# Review of minibinder designs against a bacterial DUF721 domain-containing protein

A lone tyrosine stands out among the leucines and valines of the binding site on this target, a bacterial DUF721 domain-containing protein. The site is mostly helical and includes a short stretch of strand. All structures and binding effects described here are predicted by computation, and none is measured in a laboratory.

Target sequence: MSQKGHGLAPLGHVLAGYLERSGLARKVEEASVVPAWPELVGPAIAAVTTPLRVADGVLVVAVRSSAWLMELRLMEGEILKRINAGRRSGRISRIRFVMGEG

Starting minibinder, 81 residues: PPGGPSPAQQVINAYYVDLVMDILREAGRALRRQFGRDLRAEAERTGESDAEVRRKLQDFSDEMDRRAAELKRQREAKLAQ

A model of the two together, with the target as the first chain:
Amino acid sequence: MSQKGHGLAPLGHVLAGYLERSGLARKVEEASVVPAWPELVGPAIAAVTTPLRVADGVLVVAVRSSAWLMELRLMEGEILKRINAGRRSGRISRIRFVMGEG
Amino acid sequence: PPGGPSPAQQVINAYYVDLVMDILREAGRALRRQFGRDLRAEAERTGESDAEVRRKLQDFSDEMDRRAAELKRQREAKLAQ
């Protein structure tokens, strides 16, 4: 039984390389903002919002209150700074706040 | 956080894990196709049998599945905290 037959390191390296070169690793890092949203914005905002999806650096967030919609659009820059703090990959460039129930 | 993720957060976490797993499955299929092409080209040069090629492809698929399951488990564990 060959040590090469354990294959974990070579295959894992090939997969990681593919994910990096194809941009899929960046897409995974982008999407991680969705489960992190409540912690980034706090309970008051989380209670009236639902993160829906991320694509191409754009996070779409449903907002259940029209008053909050206007406020959140004004806060986009501050929220983006919190999202992107410490990120080397998967940075979010825009947040689209839309009215909806999520 | 006390009590773990809420039901709403659990749905959001599941969406993220599903997205990651879809990405891994697509990557695995693409890599398997490329590896299969490489193996068949080499078998033409070496005379390696079709059965040997299929065995190597099955080993590749099994290892990809194992790594995907490990990554799923790691992501789920991280989100449960």
């Amino acid at each position: 039984m060959s040590q090469k037959g354990h294959g974990l390191a070579p295959l894992g390296h090939v997969l990681a390389g593919y994910l990096e070169r194809s941009g899929l690793a960046r897409k995974v890092e982008e999407a991680s903002v969705v489960p992190a949203w409540p912690e980034l914005v706090g309970p008051a905002i989380a209670a009236v919002t639902t993160p829906l999806r991320v694509a191409d650096g754009v996070l779409v967030v449903a907002v259940r209150s029209s008053a909050w919609l206007m406020e959140l659009r004004l806060m986009e820059g501050e929220i983006l700074k919190r999202i992107n703090a410490g990120r080397r990959s998967g940075r979010i460039s825009r947040i689209r706040f839309v009215m909806g129930e999520g | 956080p006390p009590g773990g993720p809420s039901p709403a957060q659990q749905v959001i976490n599941a969406y993220y894990v599903d997205l990651v797993m879809d990405i891994l499955r697509e990557a695995g299929r693409a890599l398997r196709r490329q590896f299969g092409r490489d193996l068949r080209a080499e078998a033409e040069r070496t005379g390696e049998s079709d059965a040997e090629v299929r065995r190597k492809l099955q080993d590749f698929s099994d290892e990809m599945d194992r790594r995907a399951a490990e990554l799923k488990r790691q992501r789920e564990a991280k989100l449960a905290q």

The binder's first helix runs from target Pro35 and Pro51, past Val28, to Tyr18. Its second helix lies mainly against the target's Leu8 to Leu15 stretch. Each design is made from, and compared with, the best one so far, called the template.

Design 1. In p.Leu24Val + p.Arg67Leu, the outgoing Leu24 on the first helix grazes target Leu15 and Leu19. Arg67, on the second, hydrogen-bonds to the backbone of target Leu8 and rests against Leu11 and Gly12. With both changes applied, predicted binding is enhanced, and this becomes the template. Val24 just reaches target Leu15, while Leu67 covers Leu11, Gly12 and Leu15. A nonpolar side chain on this greasy patch may outweigh the lost hydrogen bond and some lost packing by binder Glu63 and Met64, though neither change is tested alone.

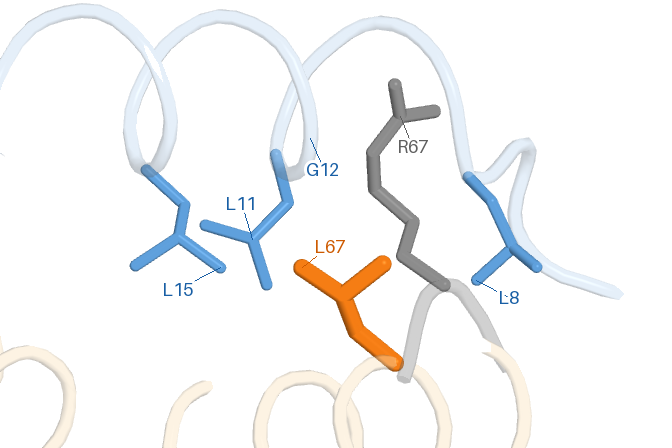
The p.Arg67Leu change beside target Leu8, Leu11, Gly12 and Leu15, with the old side chain gray, the new one orange and target residues blue. Throughout, dashed lines are the polar contacts of just the one model drawn; the text goes by what most predictions agree on, which may be fewer bonds.

Design 2. The pair p.Tyr15Ile + p.Val24Leu alters two light contacts of the first helix, Tyr15 with target Leu52 and Arg53, and Val24 with target Leu15. Placed in the template, it seems highly unfavorable to modelled binding and is dropped. The binder can no longer be placed reliably, so contacts cannot show which change is responsible.

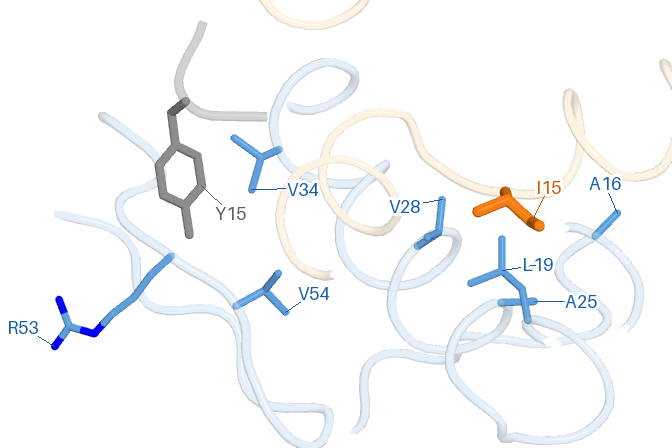
The p.Tyr15Ile change, laid onto the template's pose, with target residues including Val34, Arg53 and Val54.

Design 3. In p.Tyr15Met + p.Arg66Thr, the same tyrosine beside the target strand is replaced, along with a second-helix arginine that has no lasting target contact. Computed binding strength seems far lower than for the template, which stays. Neither new residue engages the target, the binder shifts, and its Glu63 leaves target Leu11. Flexible methionine may anchor poorly, or threonine may weaken the helix.

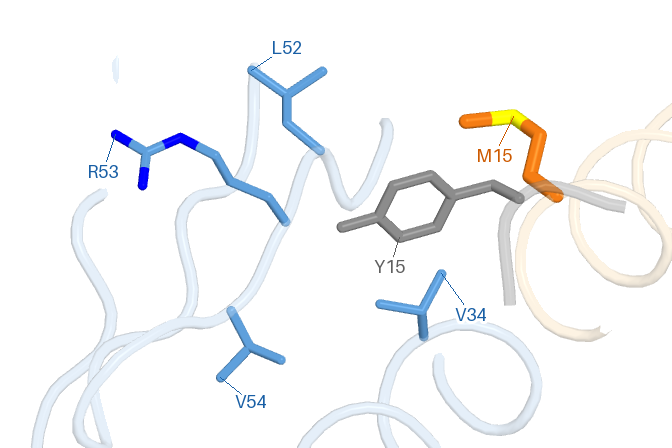
The p.Tyr15Met change with target Val34, Leu52, Arg53 and Val54.

Design 4. The changes p.Phe35Glu + p.Ala68Leu replace one residue on each binder helix, neither in regular contact with the target. When they are introduced, predicted binding is improved, and both are carried forward. Glu35 stays clear of the target, and Leu68 brushes target Leu15. These contacts explain little, although glutamate may suit a position outside the interface and leucine may fill space at its edge.

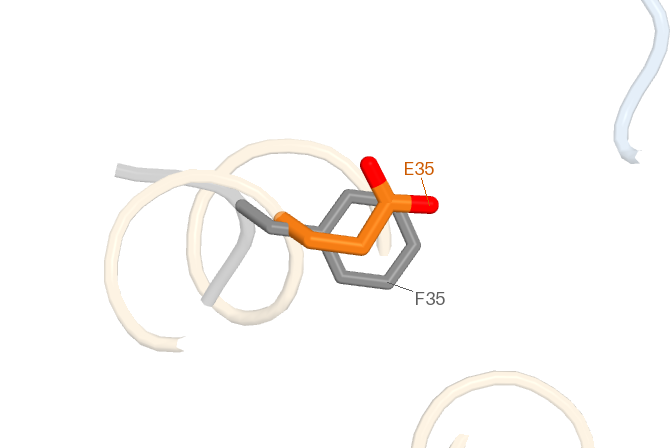
The p.Phe35Glu change, with no target residue near enough to draw.

Design 5. In p.Leu19Trp + p.Arg75Leu, binder Leu19 starts against target Ala31, and Arg75 skims target Val28. For this variant, modelled binding deteriorates, so the template stands. Trp19 spreads over target Lys27, Val28 and Ala31, and binder Tyr16 gains a hydrogen bond to the Val28 backbone. However, Leu75 finds no partner and binder Ile23 loses Lys27. The large ring may displace useful packing, or the arginine may be missed.

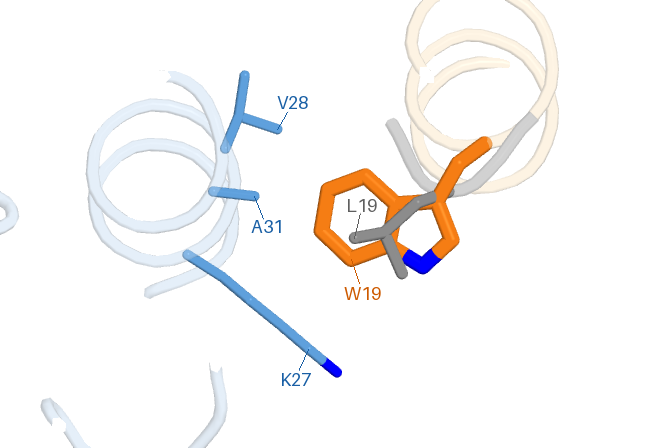
The p.Leu19Trp change with target Lys27, Val28 and Ala31.

Design 6. The pair p.Tyr16Asp + p.Leu67Ala involves both helices: Tyr16 lies across target Ala31, Ser32 and Pro35, and Leu67 across Leu11, Gly12 and Leu15. With these changes, the binder's predicted hold loosens greatly, and neither is kept. No dependable arrangement emerges. Stripping bulky side chains from separate patches, and putting a charge on one, is a plausible cause, but the share of each is unknown.

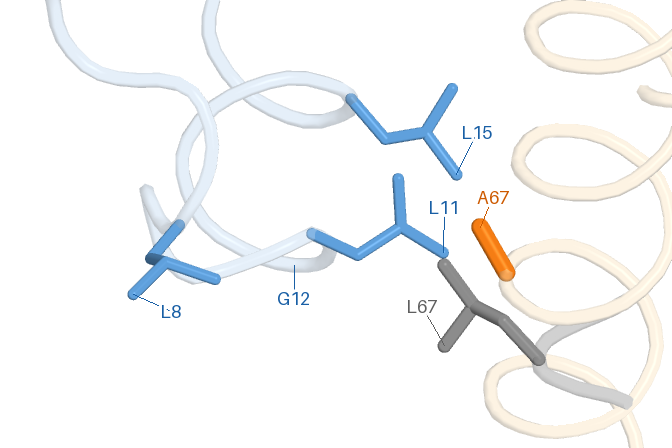
The p.Leu67Ala change with target Leu8, Leu11, Gly12 and Leu15.

Design 7. Here p.Tyr15Ile comes alone, replacing the ring that grazes target Leu52 and Arg53. With it applied, binding is predicted to be enhanced, and it joins the template. Ile15 sits against Leu52. Binder Ile12, Tyr16 and Leu19 gain target Pro38, Val34 and Arg53 respectively, while binder Leu79 leaves Pro35. A compact branched side chain probably lets the helix settle against the strand. This casts suspicion on Leu24 in design 2, although that template also differs at positions 35 and 68.

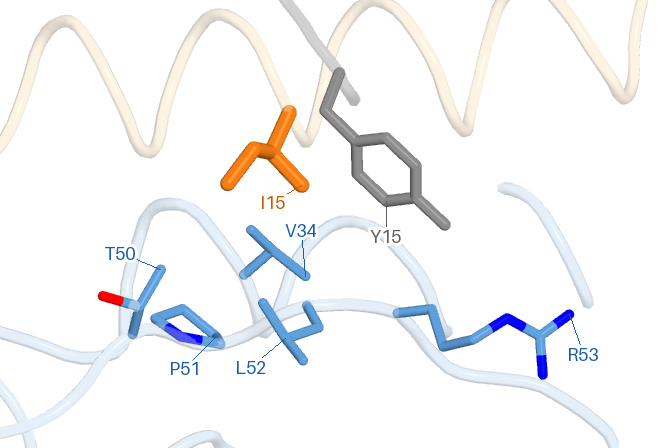
The p.Tyr15Ile change with target Val34 and Thr50 through Arg53.

Design 8. The change p.Ala30Ile enlarges a first-helix residue that rests on target Tyr18. In the template it seems strongly unfavorable to computed binding and is set aside. The model finds no convincing placement for the binder. Alanine's methyl group probably allows a close approach to the tyrosine ring that branched isoleucine obstructs.

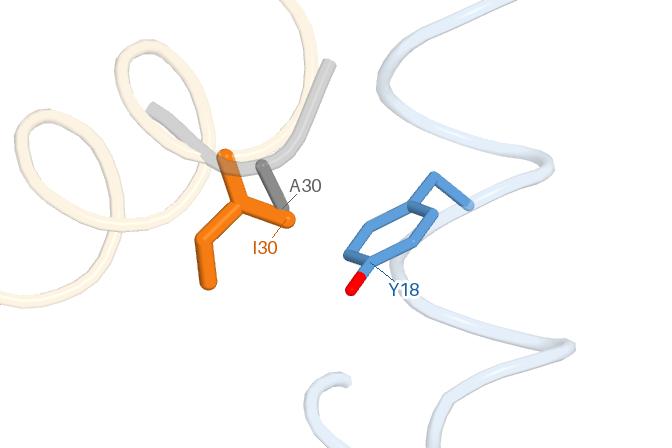
The p.Ala30Ile change, laid onto the template's pose, with target Tyr18.

Design 9. The change p.Val24Ala trims a side chain that, in the current template, meets target Leu19. Predicted binding strength is far lower than for the template, so valine stays. Ala24 only skims target Leu15, and binder Leu19 and Val20 lose target Arg53 and Val28 respectively. Valine's bulk appears to help seat the helix well beyond its own position.

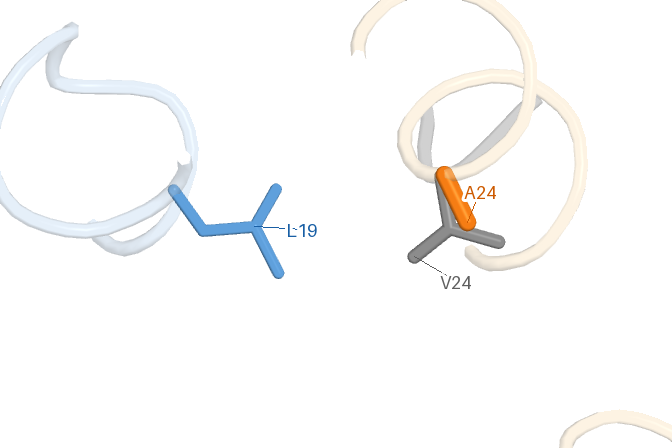
The p.Val24Ala change with target Leu19.

Design 10. In p.Arg32Tyr + p.Glu63Asp, Arg32 has no persistent target contact, and Glu63 lightly touches target Gly7, Leu8 and Leu11. When the pair is introduced, modelled binding is left essentially unchanged, and the template is retained. Tyr32 stays off the target, Asp63 leans on target Leu8, and binder Val24 loses target Leu19. Both positions seem peripheral enough to accept these replacements.

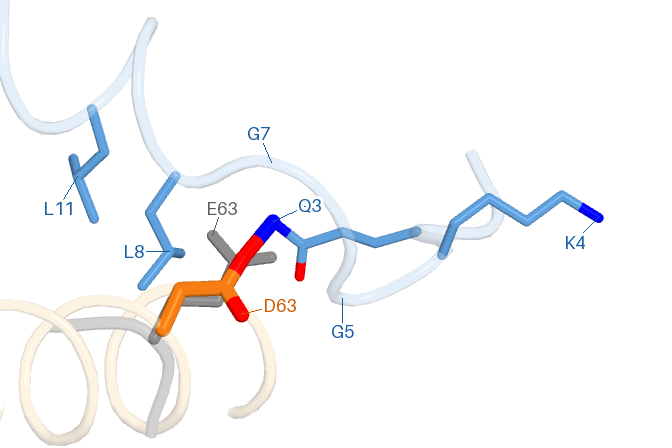
The p.Glu63Asp change with target residues including Gly7, Leu8 and Leu11.

Design 11. The changes p.Ala27Leu + p.Leu71Val replace an alanine lying against target Tyr18 and a second-helix leucine that just reaches target Leu15. For this variant, binding is expected to deteriorate sharply, and it goes no further. Its position on the target is uncertain. Crowding at Tyr18 would echo design 8, but valine's weaker preference for helices could also contribute.

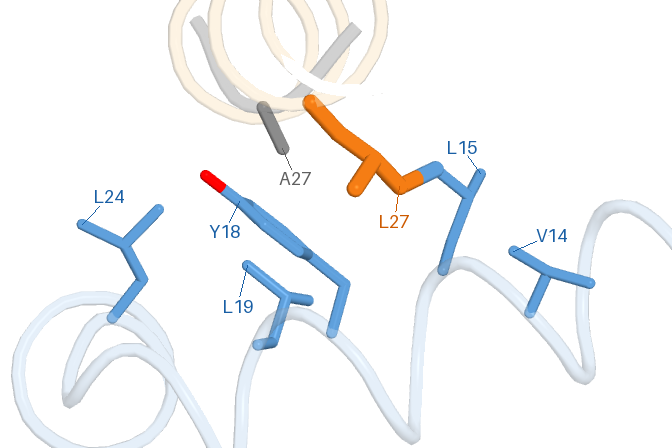
The p.Ala27Leu change with target Val14, Leu15, Tyr18, Leu19 and Leu24.

Design 12. The change p.Ile15Asn puts a polar amide of similar size where isoleucine meets target Leu52. With it, the binder's computed hold loosens, and Ile15 is kept. Asn15 makes no lasting contact, and binder Val24 moves from target Leu19 to Leu15. Given the tyrosine and methionine variants, Leu52 seems to prefer a partner that is compact as well as nonpolar.

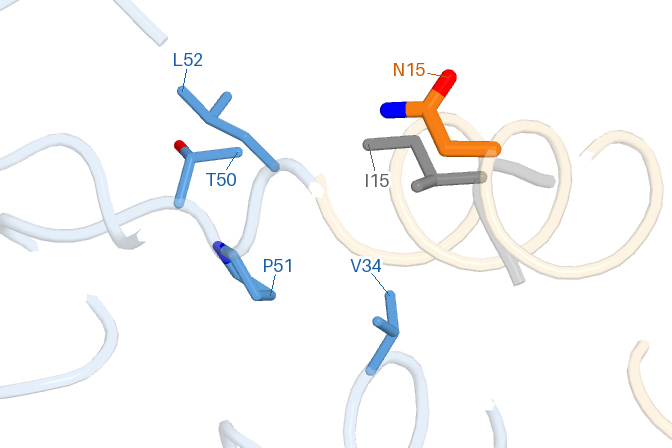
The p.Ile15Asn change with target Val34, Thr50, Pro51 and Leu52.

Design 13. In p.Leu67Tyr + p.Leu71Ile, Leu67 starts on target Leu11, Gly12 and Leu15, with Leu71 at the fringe of Leu15. With both applied, predicted binding is reduced, and the template stands. Tyr67 keeps Gly12 and Leu15 but misses Leu11, while Ile71 remains marginal. Binder Val20 and Val24 also lose their packing, suggesting that the ring, perhaps together with Ile71, disturbs how the first helix sits.

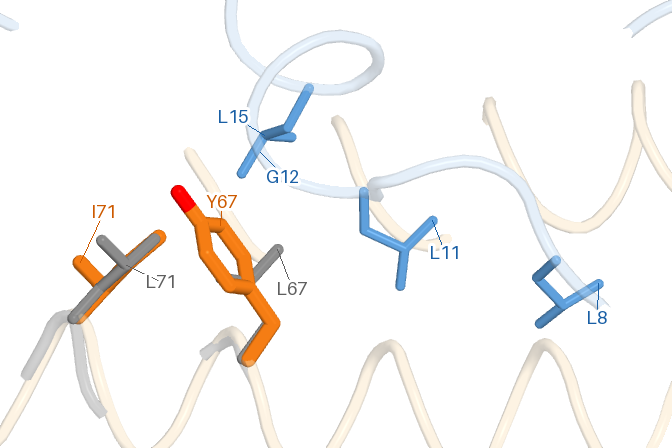
The changes p.Leu67Tyr + p.Leu71Ile with target Leu8, Leu11, Gly12 and Leu15.

Design 14. The pair p.Gln9Tyr + p.Val20Tyr replaces a glutamine that hydrogen-bonds to the backbone of target Pro35 and a valine resting on target Val28. With these changes, the modelled hold is about the same, and the template is kept. Tyr9 lies against target Pro38, Tyr20 retains Val28, and binder Val24 loses target Leu19. Packing a ring on proline may compensate for the missing hydrogen bond.

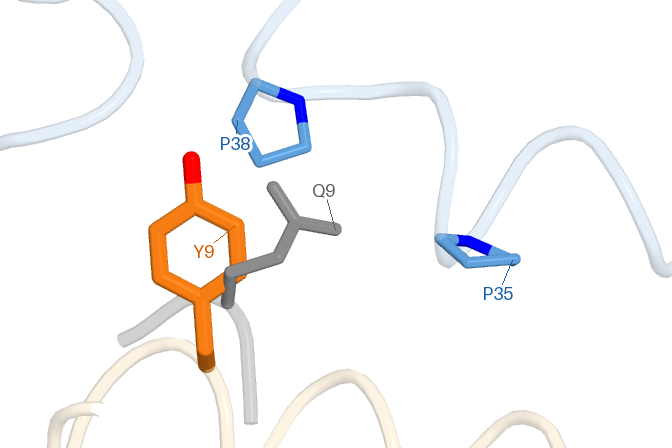
The p.Gln9Tyr change with target Pro35 and Pro38.

Design 15. In p.Gln9Arg + p.Ala27Gly, the outgoing residues meet the target's Pro35 backbone and Tyr18 respectively. The pair seems very unfavorable to predicted binding and is not adopted. Arg9 keeps the hydrogen bond and adds a salt bridge to target Glu39, but Gly27 only grazes target Tyr18 and Leu24. The binder shifts, its Ala30 leaves Tyr18, and its Leu31 trades target Val14 for Ser22. Glycine, which removes a methyl group and destabilizes helices, is the likelier cause, though it is not isolated.

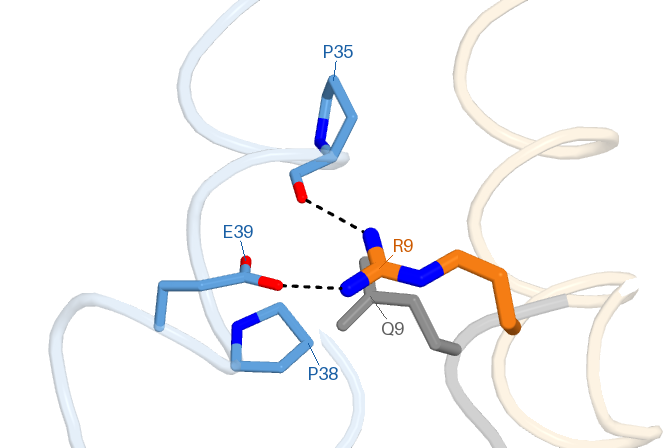
The p.Gln9Arg change with target Pro35, Pro38 and Glu39.

Design 16. In p.Leu19Gln + p.Asp59Ala, binder Leu19 starts against target Arg53, while Asp59 has no regular target partner. Computed binding strength seems level with the template, which remains in place. Gln19 touches target Ala31 and Val54 and hydrogen-bonds to the Val54 backbone, while Ala59 stays uninvolved. The new bond may simply offset lost packing, including that of binder Val24 on target Leu19.

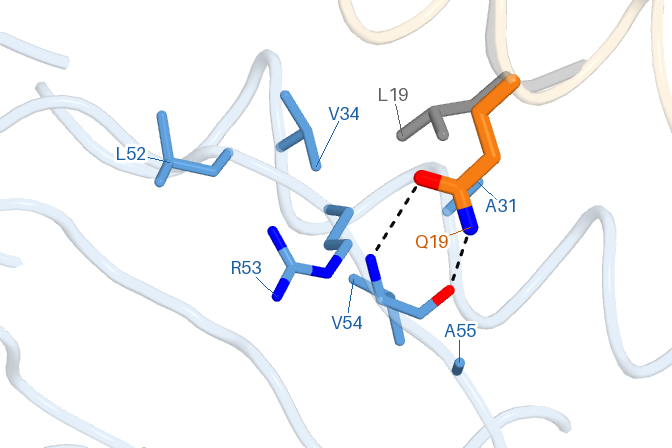
The p.Leu19Gln change with target residues including Ala31, Arg53 and Val54.

Design 17. The changes p.Ala30Trp + p.Glu63Ser replace an alanine on target Tyr18 and the glutamate that brushes target Gly7, Leu8 and Leu11. For this variant, predicted binding deteriorates severely, and both are discarded. No reliable bound arrangement is found. Since isoleucine already seems too large at position 30, tryptophan is the main suspect, although serine may play a part.

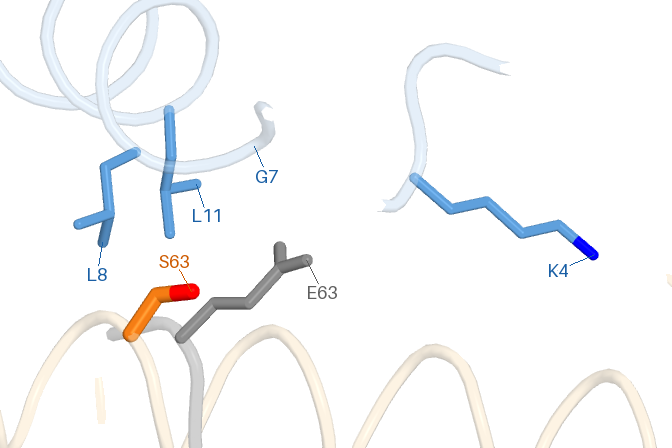
The p.Glu63Ser change, laid onto the template's pose, with target Lys4, Gly7, Leu8 and Leu11.

The best overall is design 7, which carries p.Tyr15Ile + p.Leu24Val + p.Phe35Glu + p.Arg67Leu + p.Ala68Leu. Its predicted binding is far better than that of the starting design, and its interface is modelled with confidence.

Final sequence: PPGGPSPAQQVINAIYVDLVMDIVREAGRALRRQEGRDLRAEAERTGESDAEVRRKLQDFSDEMDRLLAELKRQREAKLAQ

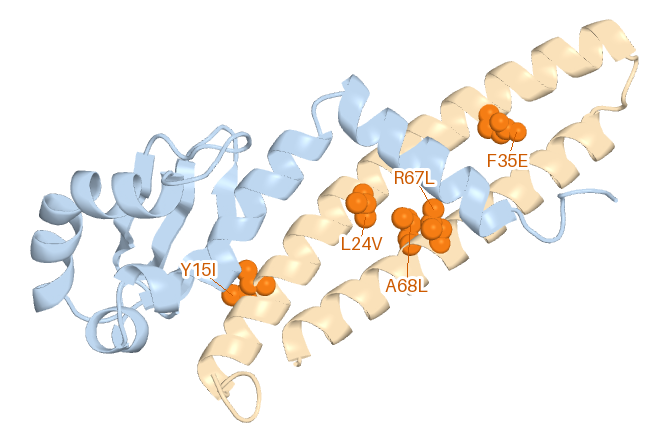
The whole final complex, with the target pale blue, the binder pale orange and side chains that differ from the start as orange spheres.

The predictions favor a largely nonpolar binder face with closely matched side-chain sizes. Against target Tyr18, they favor alanine at binder positions 27 and 30. Position 24 does best with valine near target Leu19, position 15 with isoleucine on target Leu52, and position 67 with leucine across target Leu11, Gly12 and Leu15. The evidence at 27 and 67 comes only from paired changes, as does the case for keeping binder Tyr16 on the target's Ala31 to Pro35 stretch. Binder Ile12, Ile23, Glu26, Leu31, Phe60 and Met64 also supply packing but are never varied.

Binder positions 9, 19, 20 and 63 appear more permissive, each accepting a replacement in a pair with little predicted effect. The predictions argue against bulk or glycine opposite Tyr18, alanine at 24, asparagine at 15, and shrinking 16 and 67 together. They also favor preserving the seating of the first helix over adding an isolated hydrogen bond or salt bridge.